# Designing a nanobody against a cyanobacterial pterin dehydratase

A glutamate on one helix offers a negative charge to anything approaching this site on a putative pterin-4-alpha-carbinolamine dehydratase from Cyanophyceae. Nearby lie a second helix and the protein's N-terminal loop. The binder is a nanobody, numbered sequentially along its chain rather than by an antibody scheme. All structures and outcomes here are computed, and none has been tested by experiment.

Target sequence: MATPAPLSKEELNVALSQISDWSIKDGKLHRQFQFASFVEAFGFMSSVALVAEAAGHHPEWFNVYNRVTIDLTTHDAGGITSKDIELASKVDKLAK

Starting nanobody: EVQLVESGGGLVQAGGSLRLSCVASGIIIRNNSMAWYRQPPGNERDWVATIFGDLTFYADSVKGRFTVSRDNAKNTLYLQMNSLEPEDTATYYCWDRDNEIWGQGTLVTVSS

The predicted pose of the binder on its target:
């Protein structure tokens, strides 16, 4: 089985402190991003897409104009795993 | 054969340091979520630290004192334990979360 087990409650609490702009919503890591323009939002999404594909782990997301909403979970594991935390951290770096 | 083998445990005085190793064979741990757990005498296993890629997380009780790391060339996971306290006395286990495989454990005893 290549899918890691979900993080324990203690692990997740500690991990969230390191990615403090993310929250838990409906059992998933959740963050909304806002940019100055649609072009900047789309550029961000394009960068995220490349990082996600390289990691083999992909977000649930949508975009309206300059807003991008990202939810992360590992469906086959039934919860949040290290893959979700790692992608969230990379996404944060790309949003700068 | 797939196994994780811990080593480096022993008796140390409070305030001392130990470095634990976990050597993996039969699997490659480079891209796996790896963790250290510990089981104090007569108690359940408690989470100590997790490493995945460049991410590291620590239980509050060990944060600032313990450091988890990985040497991918040696397929080995490490736990550097500094400023050890008697409450750190436990059998320490290496765990590969992706493969759900535990090591056999290495005993650390911290005397006051």
């Amino acid at each position: 089985m290549a899918t890691p087990a979900p993080l324990s409650k203690e692990e997740l609490n500690v991990a969230l402190s390191q990615i403090s702009d993310w929250s838990i919503k409906d059992g998933k890591l959740h963050r909304q991003f806002q940019f100055a323009s649609f072009v900047e939002a789309f550029g961000f999404m394009s960068s995220v897409a490349l990082v996600a594909e390289a990691a083999g782990h992909h977000p649930e997301w949508f975009n309206v104009y300059n807003r991008v909403t990202i939810d992360l979970t590992t469906h086959d594991a039934g919860g949040i795993t290290s893959k979700d935390i790692e992608l969230a951290s990379k996404v944060d770096k790309l949003a700068k | 054969e797939v196994q994780l083998v811990e080593s480096g445990g022993g008796l140390v005085q409070a305030g001392g340091s130990l470095r634990l190793s976990c050597v993996a064979s039969g699997i490659i741990i480079r891209n796996n979520s790896m963790a250290w757990y510990r089981q104090p005498p007569g108690n359940e296993r408690d989470w100590v630290a997790t490493i995945f890629g460049d991410l590291t997380f620590y239980a509050d009780s060990v944060k600032g004192r313990f450091t988890v790391s990985r040497d991918n060339a040696k397929n080995t996971l490490y736990l550097q334990m500094n400023s050890l306290e008697p409450e750190d006395t436990a059998t320490y286990y290496c765990w590969d979360r992706d493969n759900e495989i535990w090591g056999q454990g290495t005993l650390v005893t911290v005397s006051s």

That glutamate is the target's Glu11. In the starting model it forms a salt bridge with the binder's Arg97 and hydrogen bonds with the binder's Trp47 and Thr50, while the binder's CDR2 lies across both helices. Each round alters the best design so far and is compared with it.

## Round 1: S33T/F57H

What happens if the binder takes threonine at 33 in CDR1 and histidine at 57 in CDR2?

Result: The pair is predicted to be very harmful. Ser33 originally hydrogen-bonds to the target's Ser82, and Phe57 rests on the target's Ala15, Gln18 and Ile85. The variant cannot be placed with confidence. Histidine may be too polar for that largely hydrophobic patch, but threonine's extra methyl could also contribute.

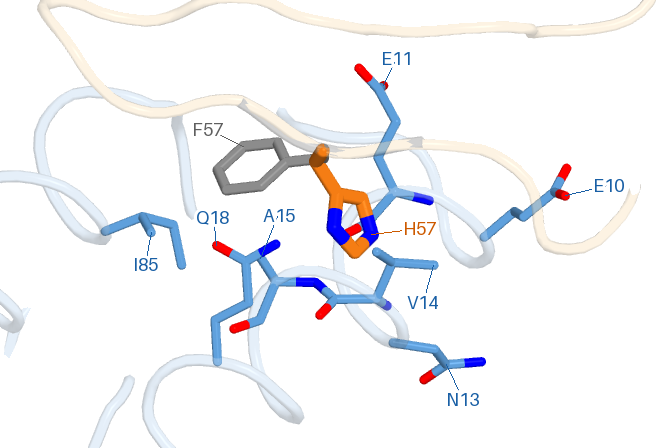
F57H laid onto the earlier pose near target Val14, Ala15, Gln18 and Ile85, with the old side chain gray, the new one orange and target residues blue. Throughout, dashed lines are the polar contacts of just the one model drawn; the discussion ignores those that don't recur across predictions.

## Round 2: F57N/A59E

How does CDR2 fare with asparagine at 57 and glutamate at 59?

Result: Great harm is predicted, and no reliable pose emerges. Asparagine gives up the ring that covers the target's Ala15 and Ile85. The binder's Ala59 only grazes the target's Glu10, so glutamate there could bring like charges together. Either could explain the loss.

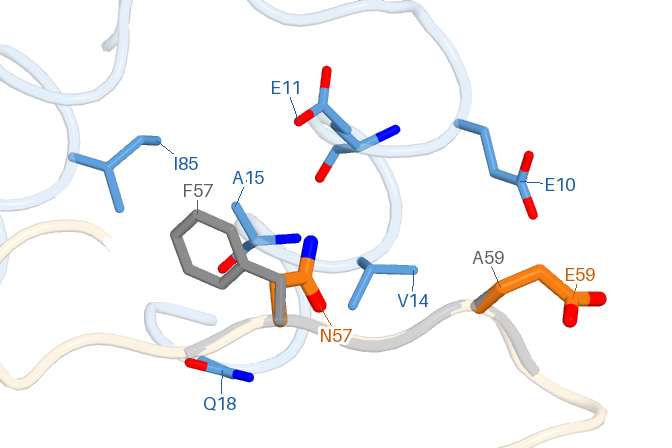
F57N/A59E laid onto the earlier pose near target Glu10, Ala15, Gln18 and Ile85.

## Round 3: R97V/D98M

Can two charged CDR3 residues give way to valine and methionine?

Result: This exchange is predicted to be severely harmful, leaving the pose uncertain. The binder's Arg97 lies against the target's Pro4 and Ala5 and pairs with Glu11, whereas the binder's Asp98 merely brushes the N-terminal loop. Valine cannot form the salt bridge, making it the likelier culprit, though it is not tested alone.

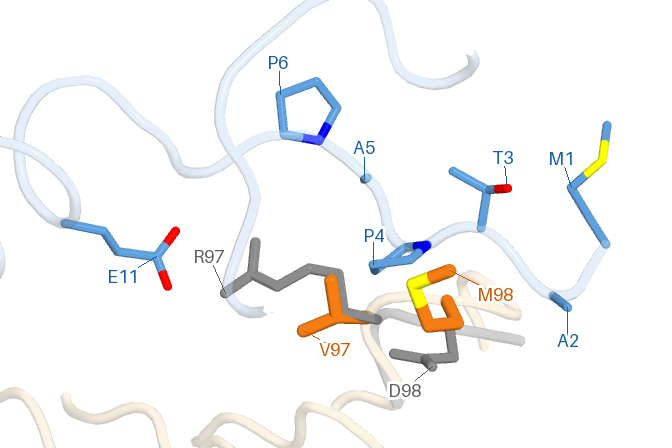
R97V/D98M laid onto the earlier pose near target Pro4, Ala5 and Glu11.

## Round 4: L55F

What does an aromatic ring do in place of leucine at 55 in CDR2?

Result: It is predicted to be helpful. Leu55 touches the target's Ile85 and Glu86; Phe55 keeps Ile85 and reaches Gln18, Ile19 and Ser89 instead of Glu86. The broad ring appears to bridge the two helices more fully. The binder's Phe52 also gains the target's Ile85, and the backbone of the binder's Gly53 hydrogen-bonds to the target's Glu86, although the bond from Ser33 is lost. L55F is carried forward.

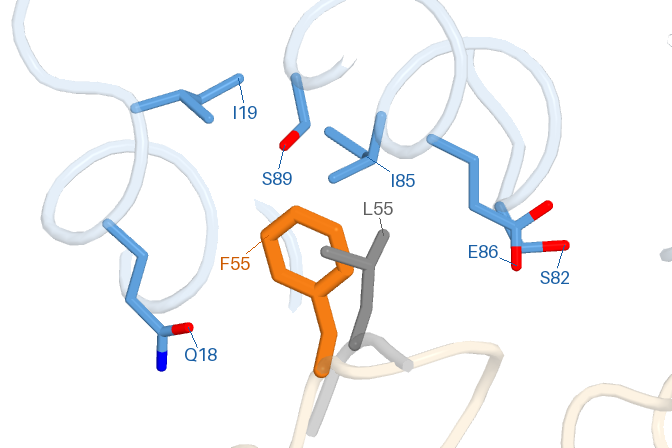
L55F with target Gln18, Ile19, Ile85 and Ser89.

## Round 5: N32Y/E100K

What follows from tyrosine at 32 in CDR1 and lysine at 100 in CDR3?

Result: Together they are predicted to be harmful. Neither original residue steadily touches the target, nor does Tyr32. Lys100 reaches the target's Ala5, and the binder's Arg97 adds contacts with Ala5 and Leu7, while the binder's Phe55 loses the target's Ile19. These shifts do not clearly explain the decline.

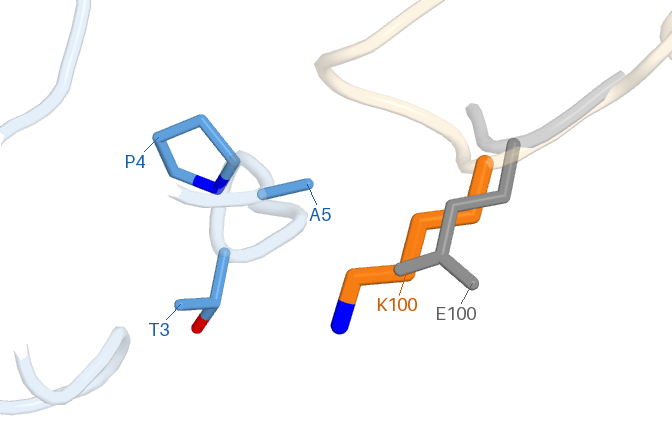
E100K beside target Thr3, Pro4 and Ala5.

## Round 6: F55W/F57P

How do tryptophan and proline serve in place of these CDR2 phenylalanines?

Result: The combination is predicted to be highly harmful. Trp55 leaves the target's Ile19 and Ser89 for Leu7, Ala15 and Ser82, and hydrogen-bonds to Gln18. Phe57 covers the target's Val14, Ala15 and Gln18 in the best design so far, but Pro57 keeps only Val14. The backbone hydrogen bonds from the binder's Gly53 and Thr56 disappear, suggesting that bulk, proline's rigidity or both reseat the loop.

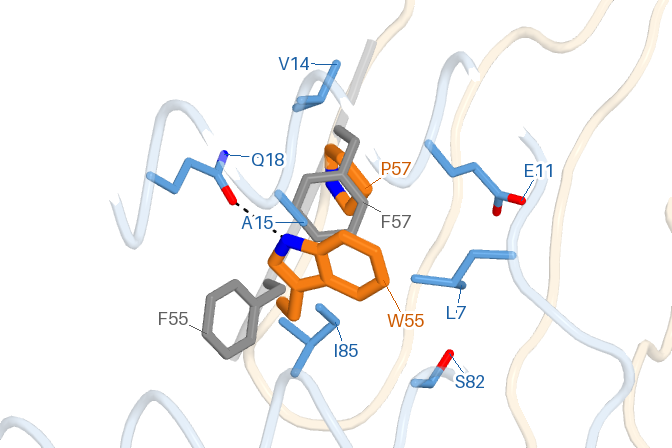
F55W/F57P with target Leu7, Val14, Ala15, Gln18 and Ile85.

## Round 7: F57W/A59Y

What if CDR2 carries larger aromatics at 57 and 59?

Result: These substitutions are predicted to be very harmful. Trp57 keeps the target's Ala15 but trades Val14 and Gln18 for Leu7 and Ser82, while Tyr59 presses on the Glu10 that alanine only grazed. The binder's Phe52 loses the target's Ile85, Phe55 loses Ile19, and Gly53 loses its bond to Glu86. Despite some new contacts, the added bulk seems to displace useful packing.

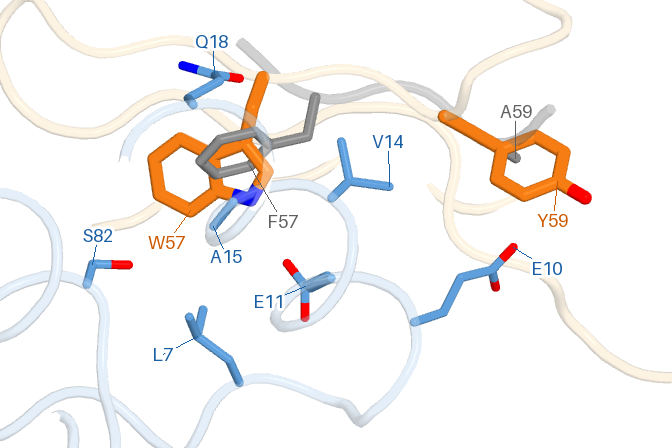
F57W/A59Y with target Leu7, Glu10, Ala15 and Ser82.

## Round 8: F55I/F57M

Can isoleucine and methionine replace the CDR2 rings at 55 and 57?

Result: The swap is predicted to be harmless, with no clear gain, and is not kept. Ile55 retreats to the target's Ile85 and Glu86, much like the original leucine. Met57 keeps the target's Val14 and Ala15 and exchanges Gln18 for Glu11. A gain at 57 might offset a loss at 55, but the pair cannot establish that.

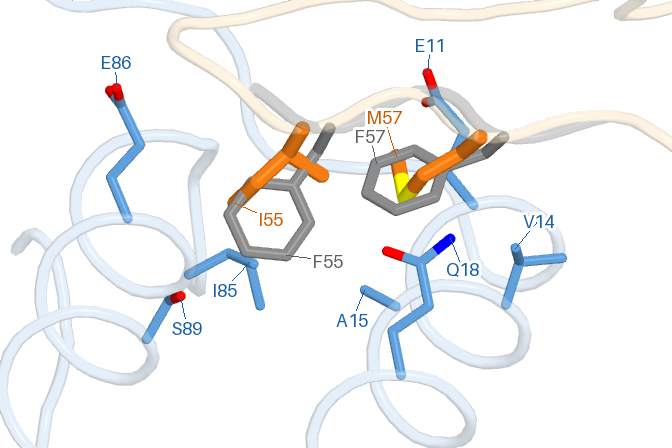
F55I/F57M with target Glu11, Val14, Ala15, Ile85 and Glu86.

## Round 9: S33D/D98N

What comes of adding an aspartate in CDR1 while neutralizing one in CDR3?

Result: The prediction is that this is helpful. The binder's Ser33 now hardly reaches the target's Ser82, but the longer Asp33 hydrogen-bonds to it and touches Pro4. Asn98 keeps aspartate's contact with the target's Pro4 and adds a hydrogen bond to the Ala2 backbone, plausibly because its amide can donate one. Meanwhile the binder's Phe55 trades the target's Ile19 for Glu86, and Gly53 loses its backbone bond. Both substitutions are kept and share the credit.

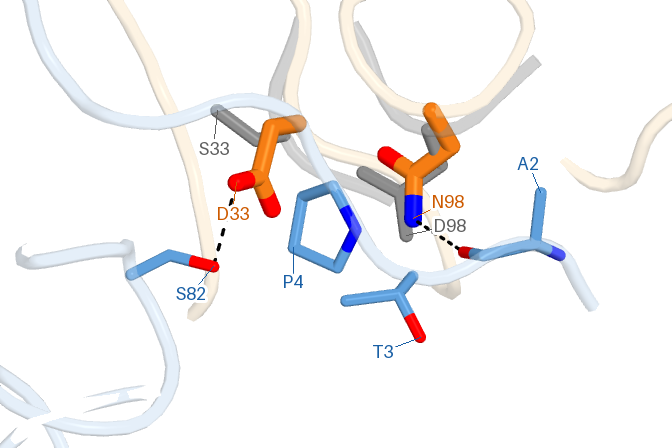
S33D/D98N with target Ala2, Thr3, Pro4 and Ser82.

## Round 10: T56V

Does it matter if the hydroxyl at 56 in CDR2 becomes a methyl?

Result: This substitution is predicted to be harmless, changing little. Both residues hydrogen-bond to the target's Gln18 through their backbone, which probably explains why the hydroxyl is dispensable. The best design so far retains Thr56.

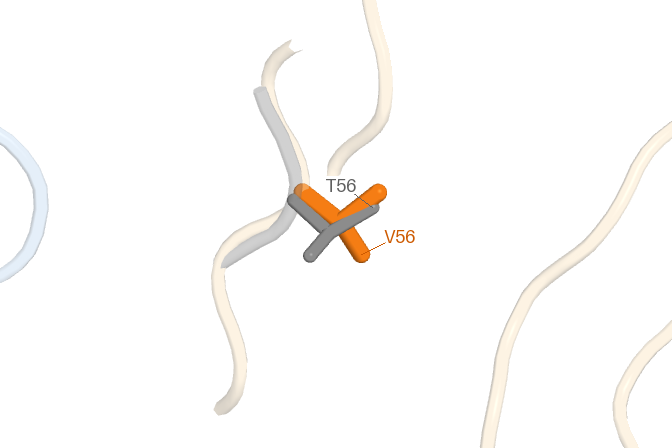
T56V, with no target residue close enough to be drawn.

## Round 11: F52H/F57K

How does the binder respond to histidine at 52 and lysine at 57, both in CDR2?

Result: The response is predicted to be severely harmful, with no dependable placement. Phe52 lies on the target's Ser82, Ile85 and Glu86, and Phe57 on Val14, Ala15 and Gln18. Although lysine might seem suited to an acidic site, both substitutions bring polar groups to hydrophobic contacts, where shedding water is probably costly.

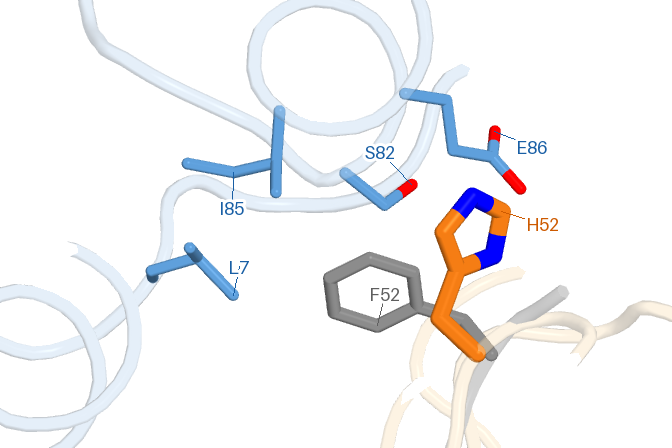
F52H laid onto the earlier pose near target Leu7, Ser82, Ile85 and Glu86.

## Round 12: F57H/R97L

What about histidine at 57 in CDR2 with leucine at 97 in CDR3?

Result: This is predicted to be highly harmful, and the complex is not confidently modelled. Leucine cannot reproduce arginine's salt bridge to the target's Glu11, and histidine offers a more polar ring to the target's Val14 and Ala15. Their separate costs are unknown.

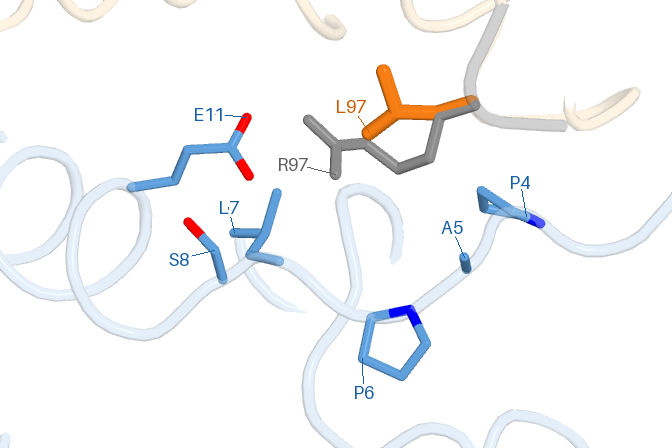
R97L laid onto the earlier pose near target Ala5, Pro6 and Glu11.

## Round 13: D33I/E100I

Can isoleucine stand in for the acidic residues at 33 in CDR1 and 100 in CDR3?

Result: The pair is predicted to be very harmful and yields no trustworthy pose. Isoleucine's side chain cannot make Asp33's hydrogen bond to the target's Ser82, and its branching may crowd the spot. The binder's Glu100 only skims the target's Ala5, so position 33 is the stronger suspect.

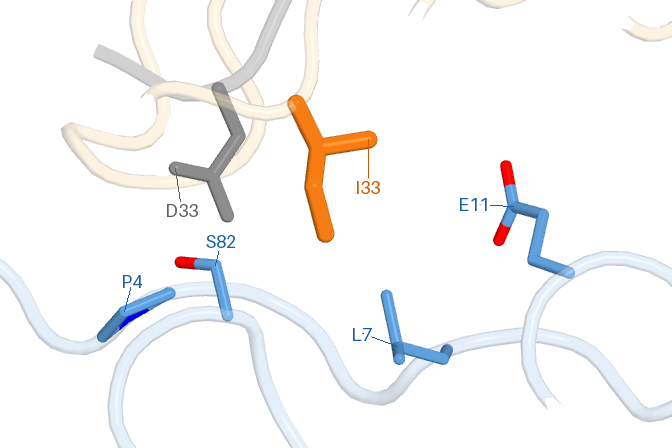
D33I near target Pro4, Leu7, Glu11 and Ser82.

## Round 14: G53A/Y58F

What is the effect of adding a methyl at 53 and removing a hydroxyl at 58 in CDR2?

Result: The change is predicted to be harmless but brings no advantage, so it is left behind. Ala53 rests on the target's Glu86, which glycine scarcely reaches. Phe58, like tyrosine, only brushes the target's Val14. Both positions seem peripheral.

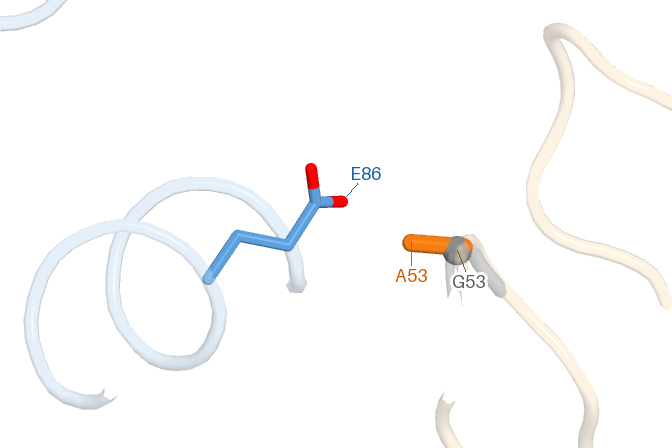
G53A beside target Glu86.

## Round 15: F52Y/R97K

How do two conservative substitutions fare, tyrosine in CDR2 and lysine in CDR3?

Result: They are predicted to be very harmful. Tyr52 keeps the target's Ser82 and Glu86 but loses Ile85. Lys97 preserves the salt bridge to the target's Glu11 and replaces packing on Ala5 with a backbone hydrogen bond, while the binder's Trp47 gains a hydrogen bond to Glu11. The contacts hardly explain so large a drop; tyrosine's hydroxyl may fit poorly, or arginine's shape may matter alongside its charge.

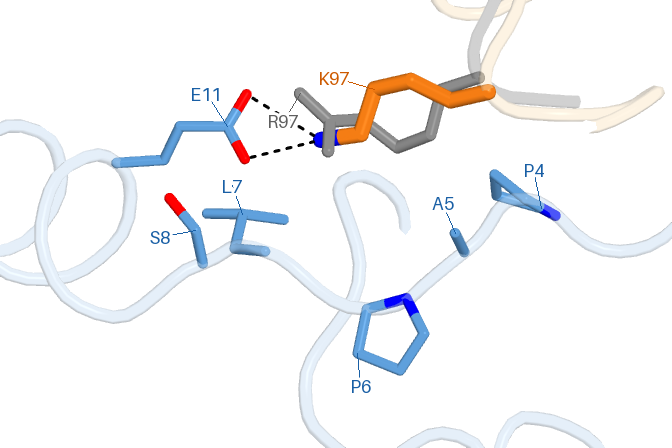
R97K with target Ala5, Pro6 and Glu11.

## Round 16: N32Y/F57L

What happens when tyrosine at 32 in CDR1 accompanies leucine at 57 in CDR2?

Result: This pairing is predicted to be helpful, and both substitutions are kept. Tyr32 reaches the target's Met1, where asparagine has no steady contact. Leu57 keeps the target's Val14 and Ala15 and exchanges Gln18 for Glu11, as methionine did. The binder's Phe55 regains the target's Ile19, and Trp47 hydrogen-bonds to Glu11, though the binder's Asp33 now lies near the target's like-charged Glu86. A smaller hydrophobic residue at 57 may let its neighbours settle, but neither substitution is isolated, and N32Y also appeared in the harmful pair of round 5.

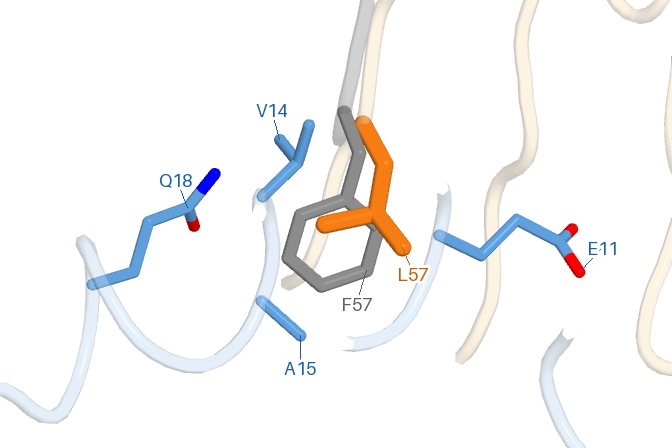
F57L with target Glu11, Val14, Ala15 and Gln18.

## The resulting design

The overall best carries N32Y/S33D/L55F/F57L/D98N. It is predicted to be far better than the start, with a confidently modelled interface.

Final nanobody: EVQLVESGGGLVQAGGSLRLSCVASGIIIRNYDMAWYRQPPGNERDWVATIFGDFTLYADSVKGRFTVSRDNAKNTLYLQMNSLEPEDTATYYCWDRNNEIWGQGTLVTVSS

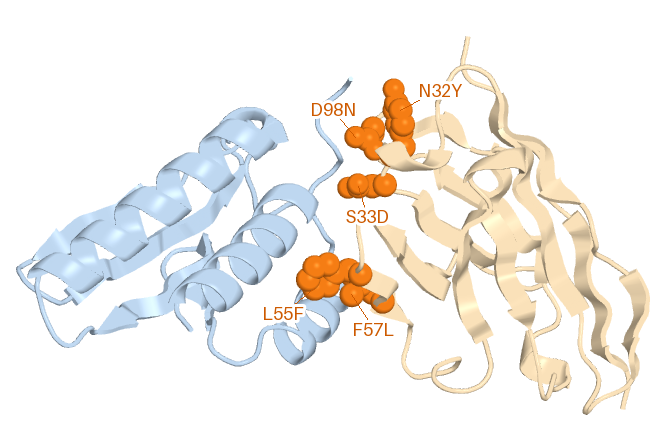
The whole final complex, with the target pale blue, the binder pale orange and side chains that differ from the start as orange spheres.

## What this target wants

The predictions favor hydrophobic side chains of the right size across the two helices. Phenylalanine at binder position 55, the only gain isolated, spans the target's Ile19 and Ile85. Phenylalanine at 52 covers the target's Ser82 and Ile85, and leucine at 57 covers Val14 and Ala15, where phenylalanine and methionine also appear acceptable.

Around the target's Glu11, the favored design keeps the binder's Arg97, Trp47 and Thr50, the last two never varied. It also uses the binder's Asp33 to hydrogen-bond to the target's Ser82, and Asn98 and Tyr32 to hold the N-terminal loop. Binder positions 53, 56 and 58 appear to tolerate small changes.

The predictions disfavor polar residues or proline at binder position 57, tryptophan at 55 or 57, branched residues at 33, and the replacements tried for Phe52 and Arg97, even conservative ones. Each of these warnings rests on paired substitutions, so the blame on any single residue remains an inference.